Client: What is the target, and where does the binder sit?

Consultant: It is 2-amino-4-hydroxy-6-hydroxymethyldihydropteridine pyrophosphokinase, a folate-pathway enzyme, from Verrucomicrobiota. The site consists mostly of loops, with short stretches of strand and a little helix.

Client: The target sequence is: MKVGIGVGTNQGKREEQIREALAFLKRLTEGEHFLCSSIWETEPVDCPIGSPPFLNCVVEIDTSLSSRSLLQRLQDFEISQGRLPLSEREKNGPRPIDLDILYYGSNIIVEPDLLIPHPRICQRRFVLGPLAEIRPELILPGYSKTIKSLLHELDKNNTRLDKTPEK

The starting binder, a nanobody, is: EVQLVESGGGLVQPGGSLRLSCAASDYTIRFTVMGWYRQAPGKGREFVAAIIPGGAKVYADSVKGRFTISRDNSKNTVYLQMNSLRAEDTAVYYCAAADESQSRLAYWGQGTQVTVSS

The two are predicted to dock like this:
Amino acid sequence: MKVGIGVGTNQGKREEQIREALAFLKRLTEGEHFLCSSIWETEPVDCPIGSPPFLNCVVEIDTSLSSRSLLQRLQDFEISQGRLPLSEREKNGPRPIDLDILYYGSNIIVEPDLLIPHPRICQRRFVLGPLAEIRPELILPGYSKTIKSLLHELDKNNTRLDKTPEK
Amino acid sequence: EVQLVESGGGLVQPGGSLRLSCAASDYTIRFTVMGWYRQAPGKGREFVAAIIPGGAKVYADSVKGRFTISRDNSKNTVYLQMNSLRAEDTAVYYCAAADESQSRLAYWGQGTQVTVSS
Repeated sequence: MKVGIGVGTNQGKREEQIREALAFLKRLTEGEHFLCSSIWETEPVDCPIGSPPFLNCVVEIDTSLSSRSLLQRLQDFEISQGRLPLSEREKNGPRPIDLDILYYGSNIIVEPDLLIPHPRICQRRFVLGPLAEIRPELILPGYSKTIKSLLHELDKNNTRLDKTPEK
Repeated sequence: EVQLVESGGGLVQPGGSLRLSCAASDYTIRFTVMGWYRQAPGKGREFVAAIIPGGAKVYADSVKGRFTISRDNSKNTVYLQMNSLRAEDTAVYYCAAADESQSRLAYWGQGTQVTVSS
């Protein structure tokens, strides 16, 4: 099953956290299939005042894990990297690493605690931009346009997001 | 505050039709997953239908071909057209919407009663 995963962080050692997440995802993929975008830097949106910029990338892996098992593995990794419940910290506190399932093969999943494809994917340039680097011709289940086309539509609405140069 | 308000429920004979509405406030339905669930007395909440931002529609097998979900972005409202109603469709119908975190249906309406009986 080809699975798209969004990787994001805006805390502390952001580059190190991305590197740890990519190493984890590379171990998680089955076989040699591992596509990874460049790293993008974006301004925080709908975040507490004073939040640092995000680093984002998108990865595609191949897995035989069910969508539920995959979600659990991603959540376990987030916890291992110091993610704390919001009730235990101030809202301005650290948010180390986020791993989001963007798509899971050609499946549409609507469960109270699992929504695939990710509901916001077409509104977020920090997702569509990186995804277009690795899968520009992908058509997500339930959509009629390619990732490249969706990105052009988003840019036509004048969303300005800075891109982190590749190293 | 996000609010979802269902309407359009009522009493209908088997084979009849109803149209449910879910009006959203403080929440833009265009860019998210919207869904309908139902709960019969003494049973758990059951998935009925959903519409995703790309426009695709998903239905439970028990309602496929009889129910149609749709969305009117100008009225910020989701609909469930229910045709060929059966007694087993009797339930409270709930509207649900995804939260900002993309991972769950966090917003739920109060529900509207649908009763199918002769």

Consultant: Numbering runs sequentially along each chain, without an antibody scheme. All structures and binding outcomes here are computed rather than measured.

Client: Does changing alanine 56 to valine, glutamine 102 to leucine and serine 103 to leucine strengthen the binder's hold?

Consultant: No, predicted binding gets far weaker. Originally, Ala56 in CDR2 rests against target Gly142, while the two CDR3 residues only graze the site. The variant has no reliable placement, so contacts cannot explain the loss. The start remains the working design.

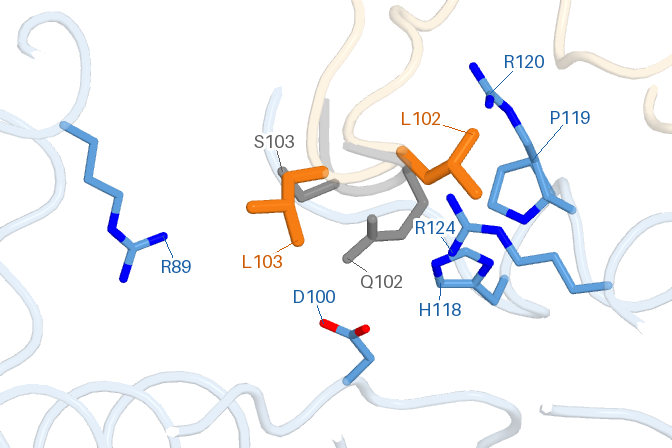
Glutamine 102 to leucine and serine 103 to leucine near target His118 and Pro119, with old side chains gray, new ones orange and target residues blue. Throughout, dashed lines are the polar contacts of just the one model drawn; the text goes by what most predictions agree on, which may be fewer bonds.

Client: Rate serine 101 to glutamate as positive, negative or null for affinity.

Consultant: Strongly positive, by prediction. Ser101 in CDR3 has no steady partner, whereas Glu101 forms a salt bridge with target Arg95 and a backbone hydrogen bond to target Arg124. A negative charge plausibly suits this arginine-rich patch. Binder Asp99 and Ser103 also gain backbone bonds. This becomes the working design.

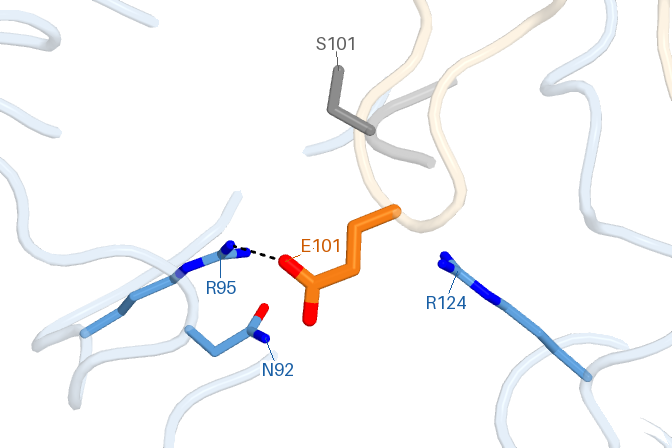
Serine 101 to glutamate, with target Asn92, Arg95 and Arg124.

Client: How do isoleucine 29 to serine and glutamate 101 to glycine change affinity?

Consultant: They are predicted to lower it sharply. Gly101 loses both links to the target arginines, and the binder shifts. Binder position 29 has no steady contact either way, so losing glutamate is the likelier cause.

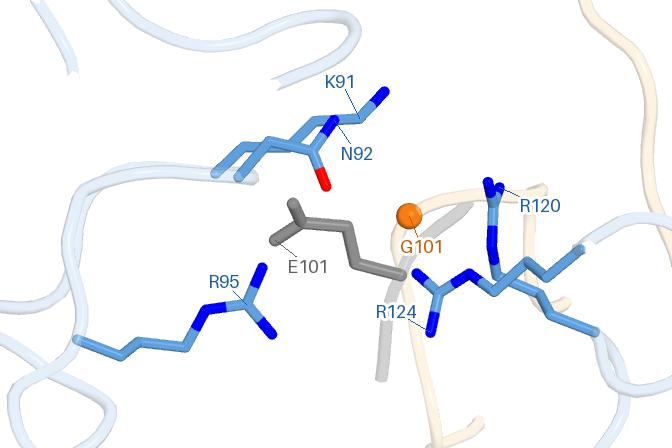
Glutamate 101 to glycine, with target Arg95, Arg120 and Arg124.

Client: Do valine 33 to threonine and alanine 56 to glycine reduce the hold?

Consultant: No, the predicted hold becomes firmer. In CDR1, Thr33 lies against target Val110, where valine meets target Leu115 and Pro119. Gly56 trades packing against target Gly142 for a hydrogen bond between their backbones, perhaps because glycine can bend closer. Neither replacement is isolated, and both carry forward.

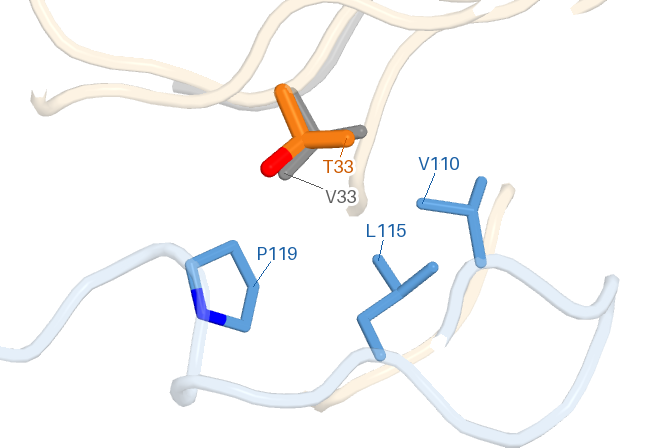
Valine 33 to threonine, with target Val110, Leu115 and Pro119.

Client: What would you expect from threonine 33 to serine with glycine 54 to proline?

Consultant: Expect much weaker binding. Thr33 meets target Val110 and Gly54 skims target Gly142 and Tyr143, but the variant finds no dependable position. Serine removes a methyl group and proline restricts the CDR2 backbone, and either could matter.

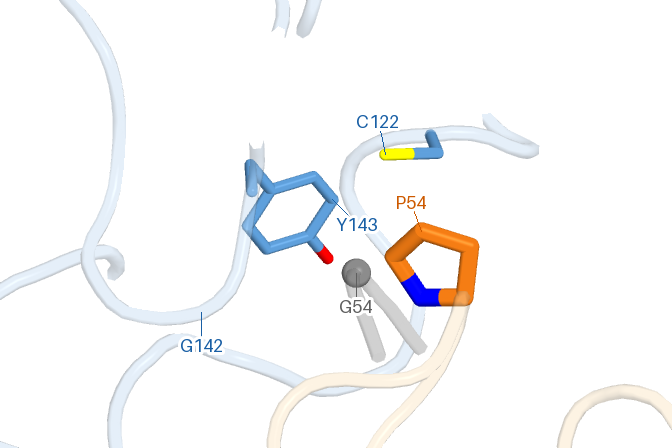
Glycine 54 to proline, with target Gly142 and Tyr143.

Client: Do tyrosine 27 to glycine and glycine 56 to serine strengthen binding?

Consultant: No, modelled binding gets far weaker. Removing Tyr27 costs a hydrogen bond to target Arg120. Ser56 still bonds to target Gly142, though no longer backbone to backbone. Binder Asp99 and Glu101 also lose backbone bonds to target arginines, so the damage may be spread out.

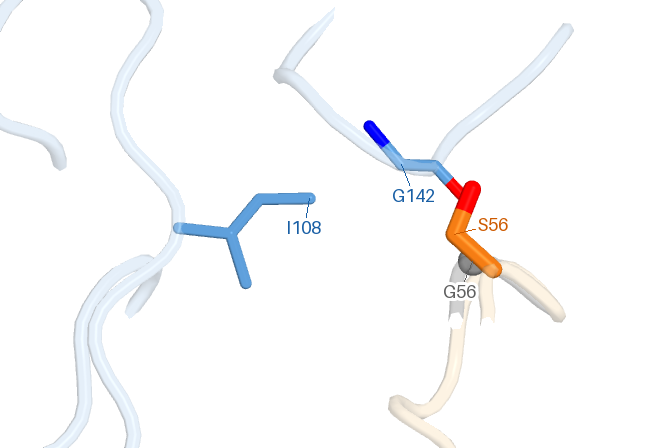
Glycine 56 to serine, with target Ile108 and Gly142.

Client: How would you rate glycine 54 to valine with glutamate 100 to glutamine?

Consultant: Strongly negative for predicted affinity. Gln100 keeps the backbone bond to target Arg120. Val54 settles against target Tyr143, but binder Gly56 loses its bond to target Gly142, which may be a poor exchange.

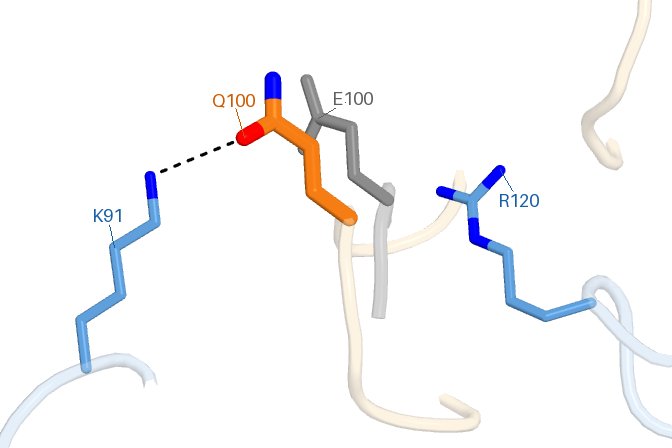
Glutamate 100 to glutamine, with target Lys91 and Arg120.

Client: How do threonine 32 to aspartate, isoleucine 52 to phenylalanine and glycine 54 to tryptophan change affinity?

Consultant: They lower it greatly in the prediction. Beforehand, Thr32 hydrogen-bonds to target Arg120, and Ile52 nestles among target Ile108, Gly142 and Tyr143. No trustworthy complex emerges afterward. Two large rings might crowd CDR2, but that is conjecture.

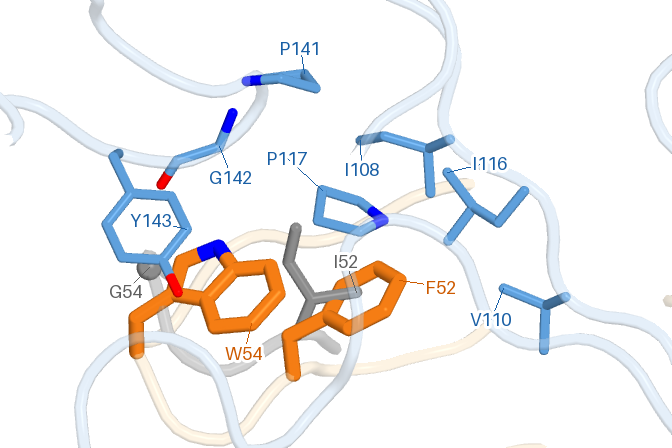
Isoleucine 52 to phenylalanine and glycine 54 to tryptophan, with target Ile108, Gly142 and Tyr143.

Client: Do glycine 54 to aspartate, arginine 104 to glutamine and leucine 105 to valine reduce the hold?

Consultant: Yes, the computed hold is greatly reduced. In the working design, Arg104 lies against target Asp113, while Leu105 touches target Pro112 and Leu115 and bonds to that proline's backbone. The variant cannot be placed with confidence, leaving all three replacements suspect.

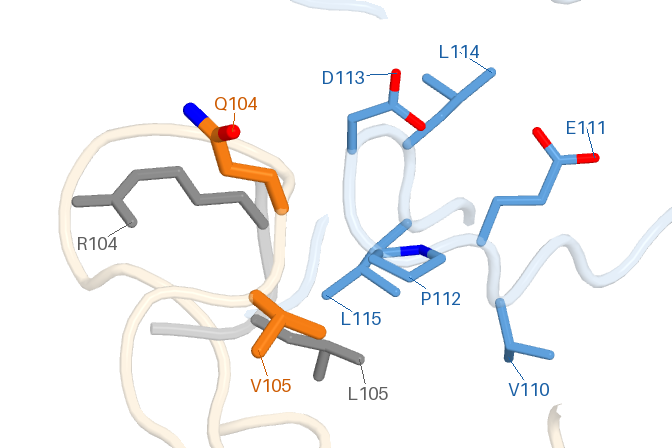
Arginine 104 to glutamine and leucine 105 to valine, with target Pro112, Asp113 and Leu115.

Client: What would you expect from phenylalanine 31 to leucine, glutamine 102 to glycine and serine 103 to alanine?

Consultant: Expect stronger binding. Leu31 keeps the packing against target Gln123 and adds a backbone bond to it. Gly102 touches the target only lightly, and Ala103 gives up serine's bond to target Leu115. Meanwhile, binder Thr33 reaches target Pro119 and binder Glu101 bonds to target His118, though some other contacts lapse. All three replacements enter the working design.

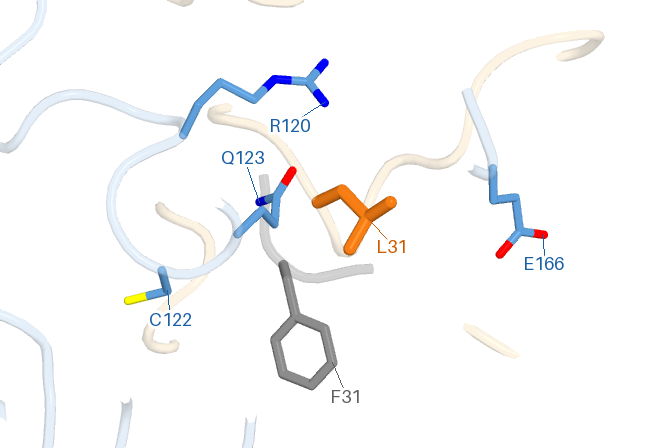
Phenylalanine 31 to leucine, with target Arg120 and Gln123.

Client: Does threonine 33 to lysine strengthen the hold?

Consultant: No, predicted binding gets far weaker. Thr33 fits against target Val110 and Pro119, and with lysine no convincing arrangement appears. A long, charged side chain probably suits that nonpolar spot poorly.

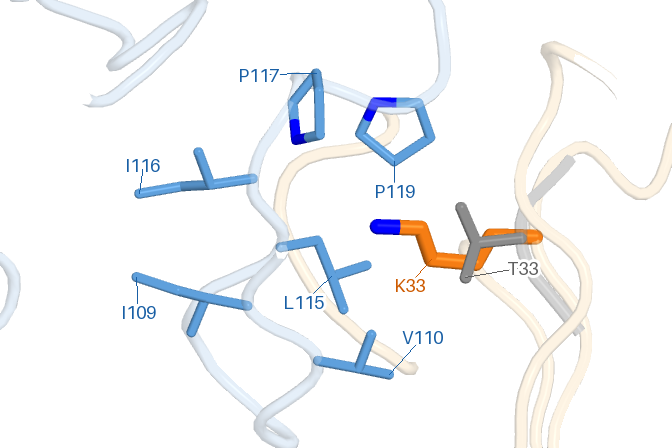
Threonine 33 to lysine, with target Val110, Leu115 and Pro119.

Client: Rate leucine 31 to phenylalanine, isoleucine 52 to threonine and proline 53 to isoleucine.

Consultant: Heavily negative, as modelled. Phe31 still meets target Gln123, and Ile53 presses on target Tyr143, which proline only brushes. However, Thr52 retains only target Ile108, losing target Gly142 and Tyr143. That reduced packing, or losing proline's rigidity, may be responsible.

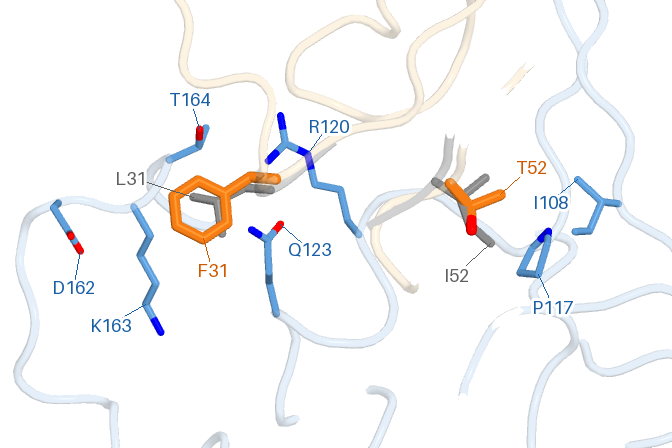
Leucine 31 to phenylalanine and isoleucine 52 to threonine, with target Ile108, Arg120 and Gln123.

Client: How does glycine 54 to valine alone change affinity?

Consultant: It lowers predicted affinity sharply. Again Val54 gains contact with target Tyr143 while binder Gly56 loses its bond to target Gly142. This replacement is enough by itself, suggesting that Gly54 permits a loop shape the bond needs.

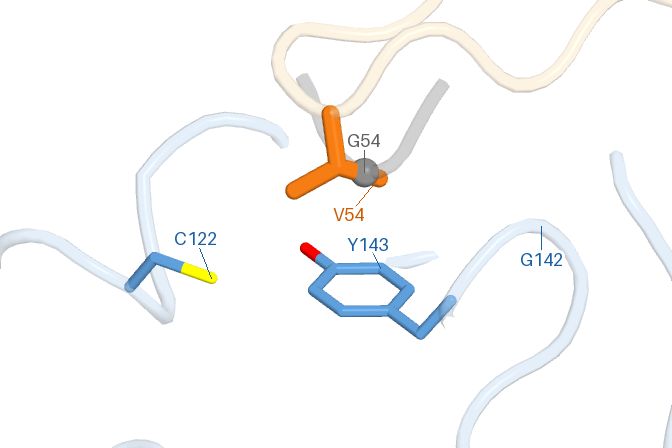
Glycine 54 to valine, with target Gly142 and Tyr143.

Client: Do threonine 33 to valine, glycine 54 to arginine and glutamate 100 to tyrosine reduce the hold?

Consultant: Yes, the predicted hold is much reduced. Val33 keeps threonine's contacts, Tyr100 adds a backbone bond to target Arg124, and Arg54 meets target Tyr143 and forms a salt bridge with target Glu153. Yet binder Gly56 again loses its backbone bond, so loop shape may outweigh these additions.

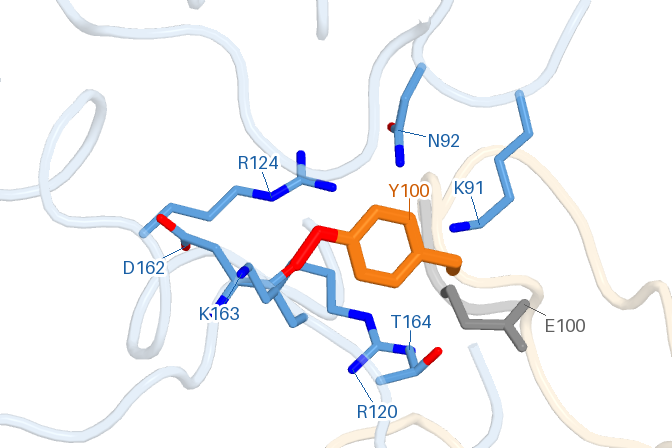
Glutamate 100 to tyrosine, with target Arg120 and Arg124.

Client: What would you expect from alanine 50 to leucine, aspartate 99 to glutamate and glycine 102 to histidine?

Consultant: Expect far weaker binding. Leu50 still touches target Val110, but binder Thr33 loses target Val110 and Pro119, possibly crowded out. Glu99 stays peripheral, and His102 has no steady partner. At target Arg120, binder Glu100 gains a salt bridge while binder Tyr27 loses its bond.

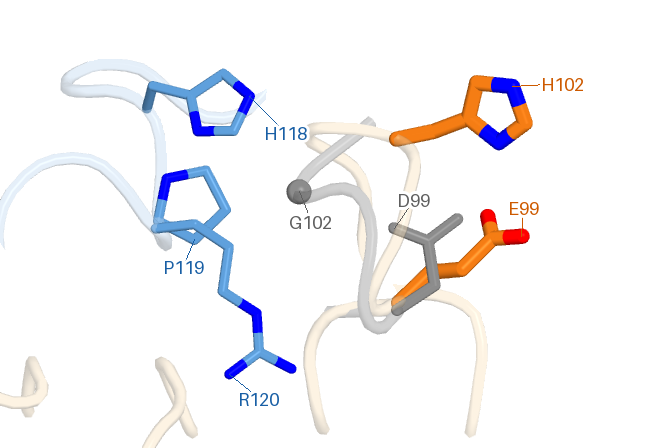
Aspartate 99 to glutamate and glycine 102 to histidine, with target His118, Pro119 and Arg120.

Client: Do threonine 32 to isoleucine and isoleucine 52 to valine strengthen binding?

Consultant: No, computed binding gets much weaker. Binder position 32 makes only glancing contact either way. Val52 keeps target Gly142 but loses target Ile108 and Tyr143, suggesting that isoleucine's extra carbon helps span the patch.

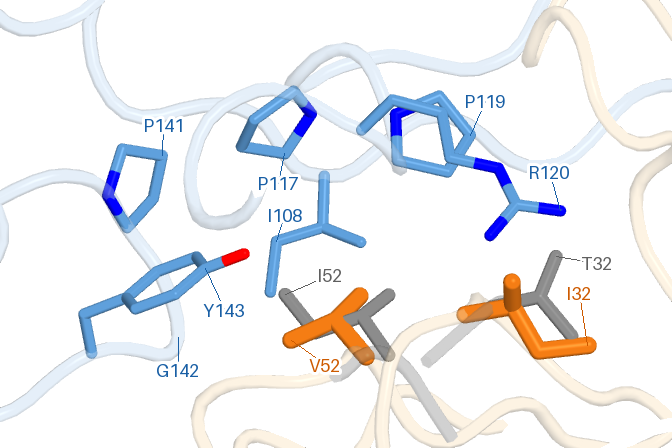
Threonine 32 to isoleucine and isoleucine 52 to valine, with target Ile108, Arg120 and Tyr143.

Client: Rate alanine 103 to serine for affinity.

Consultant: Essentially null, by prediction. Both residues merely brush target Asp113, Leu114 and Leu115, and Ala103 stays. The earlier joint gain therefore probably owes more to binder Leu31, Gly102 or both.

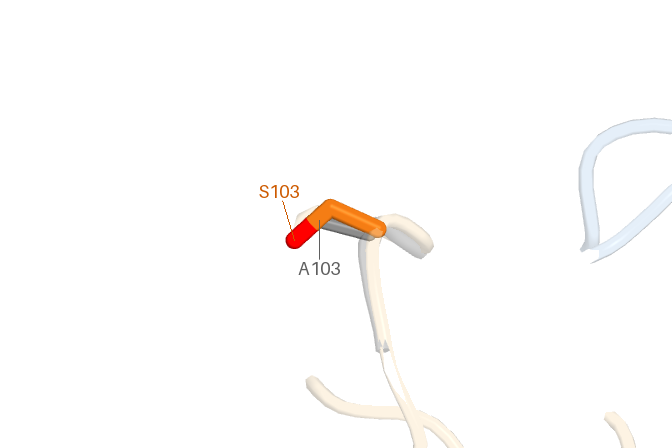
Alanine 103 to serine, with no target residue near enough to draw.

Client: How do leucine 31 to asparagine and glycine 56 to tyrosine change affinity?

Consultant: They are predicted to lower it. Asn31 preserves the contacts with target Gln123. Tyr56 lies against target Ile108 and Gly142 but forfeits the backbone bond, and binder Ile52 loses target Gly142 and Tyr143. The ring may prop CDR2 away from the surface.

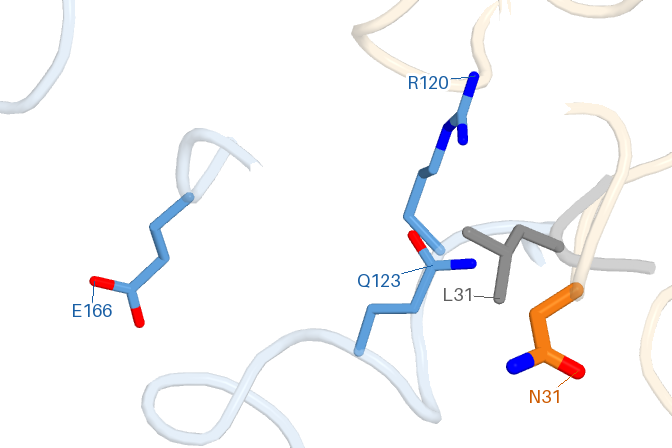
Leucine 31 to asparagine, with target Arg120, Gln123 and Glu166.

Client: Which design comes out best overall?

Consultant: The working design carrying Leu31, Thr33, Gly56, Glu101, Gly102 and Ala103. It is predicted to bind far better than the start, with a confidently modelled interface. Its sequence is: EVQLVESGGGLVQPGGSLRLSCAASDYTIRLTTMGWYRQAPGKGREFVAAIIPGGGKVYADSVKGRFTISRDNSKNTVYLQMNSLRAEDTAVYYCAAADEEGARLAYWGQGTQVTVSS

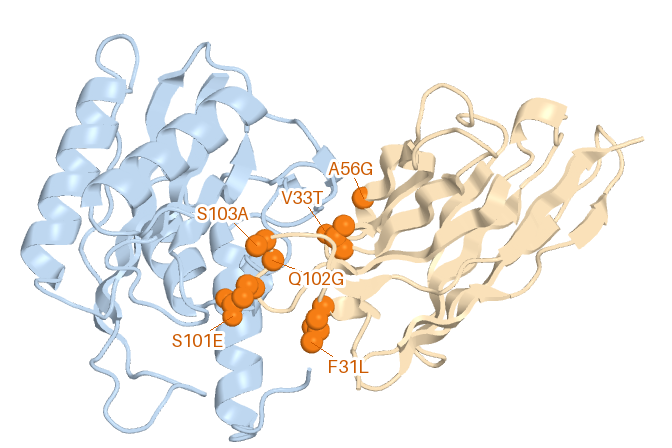
The final complex, with the target pale blue, the binder pale orange and side chains that differ from the start as orange spheres.

Client: What does this target want from a binder?

Consultant: The predictions favor close packing on its nonpolar surface. Binder Thr33, Phe47 and Ala50 cover target Val110, binder Ile52 and Val58 cover target Ile108, and binder Leu105 meets target Pro112 and Leu115. Side chains at binder positions 33 and 50 seem best kept compact, with isoleucine at 52 and glycines at 54 and 56 to support the backbone bond to target Gly142.

On the polar side, they favor binder Tyr27 and Glu100 bonding to target Arg120, and binder Leu31 against target Gln123. Glutamate at binder position 101 gives the clearest single gain, although the final model shows backbone bonds to target His118 and Arg124 rather than its initial salt bridge. Binder position 103 accepts alanine or serine.

The predictions argue against lysine at binder position 33 and valine at 54. Less directly, since these replacements come in groups, they also disfavor other side chains at 54, bulk at 56, resizing Ile52 and removing Glu101.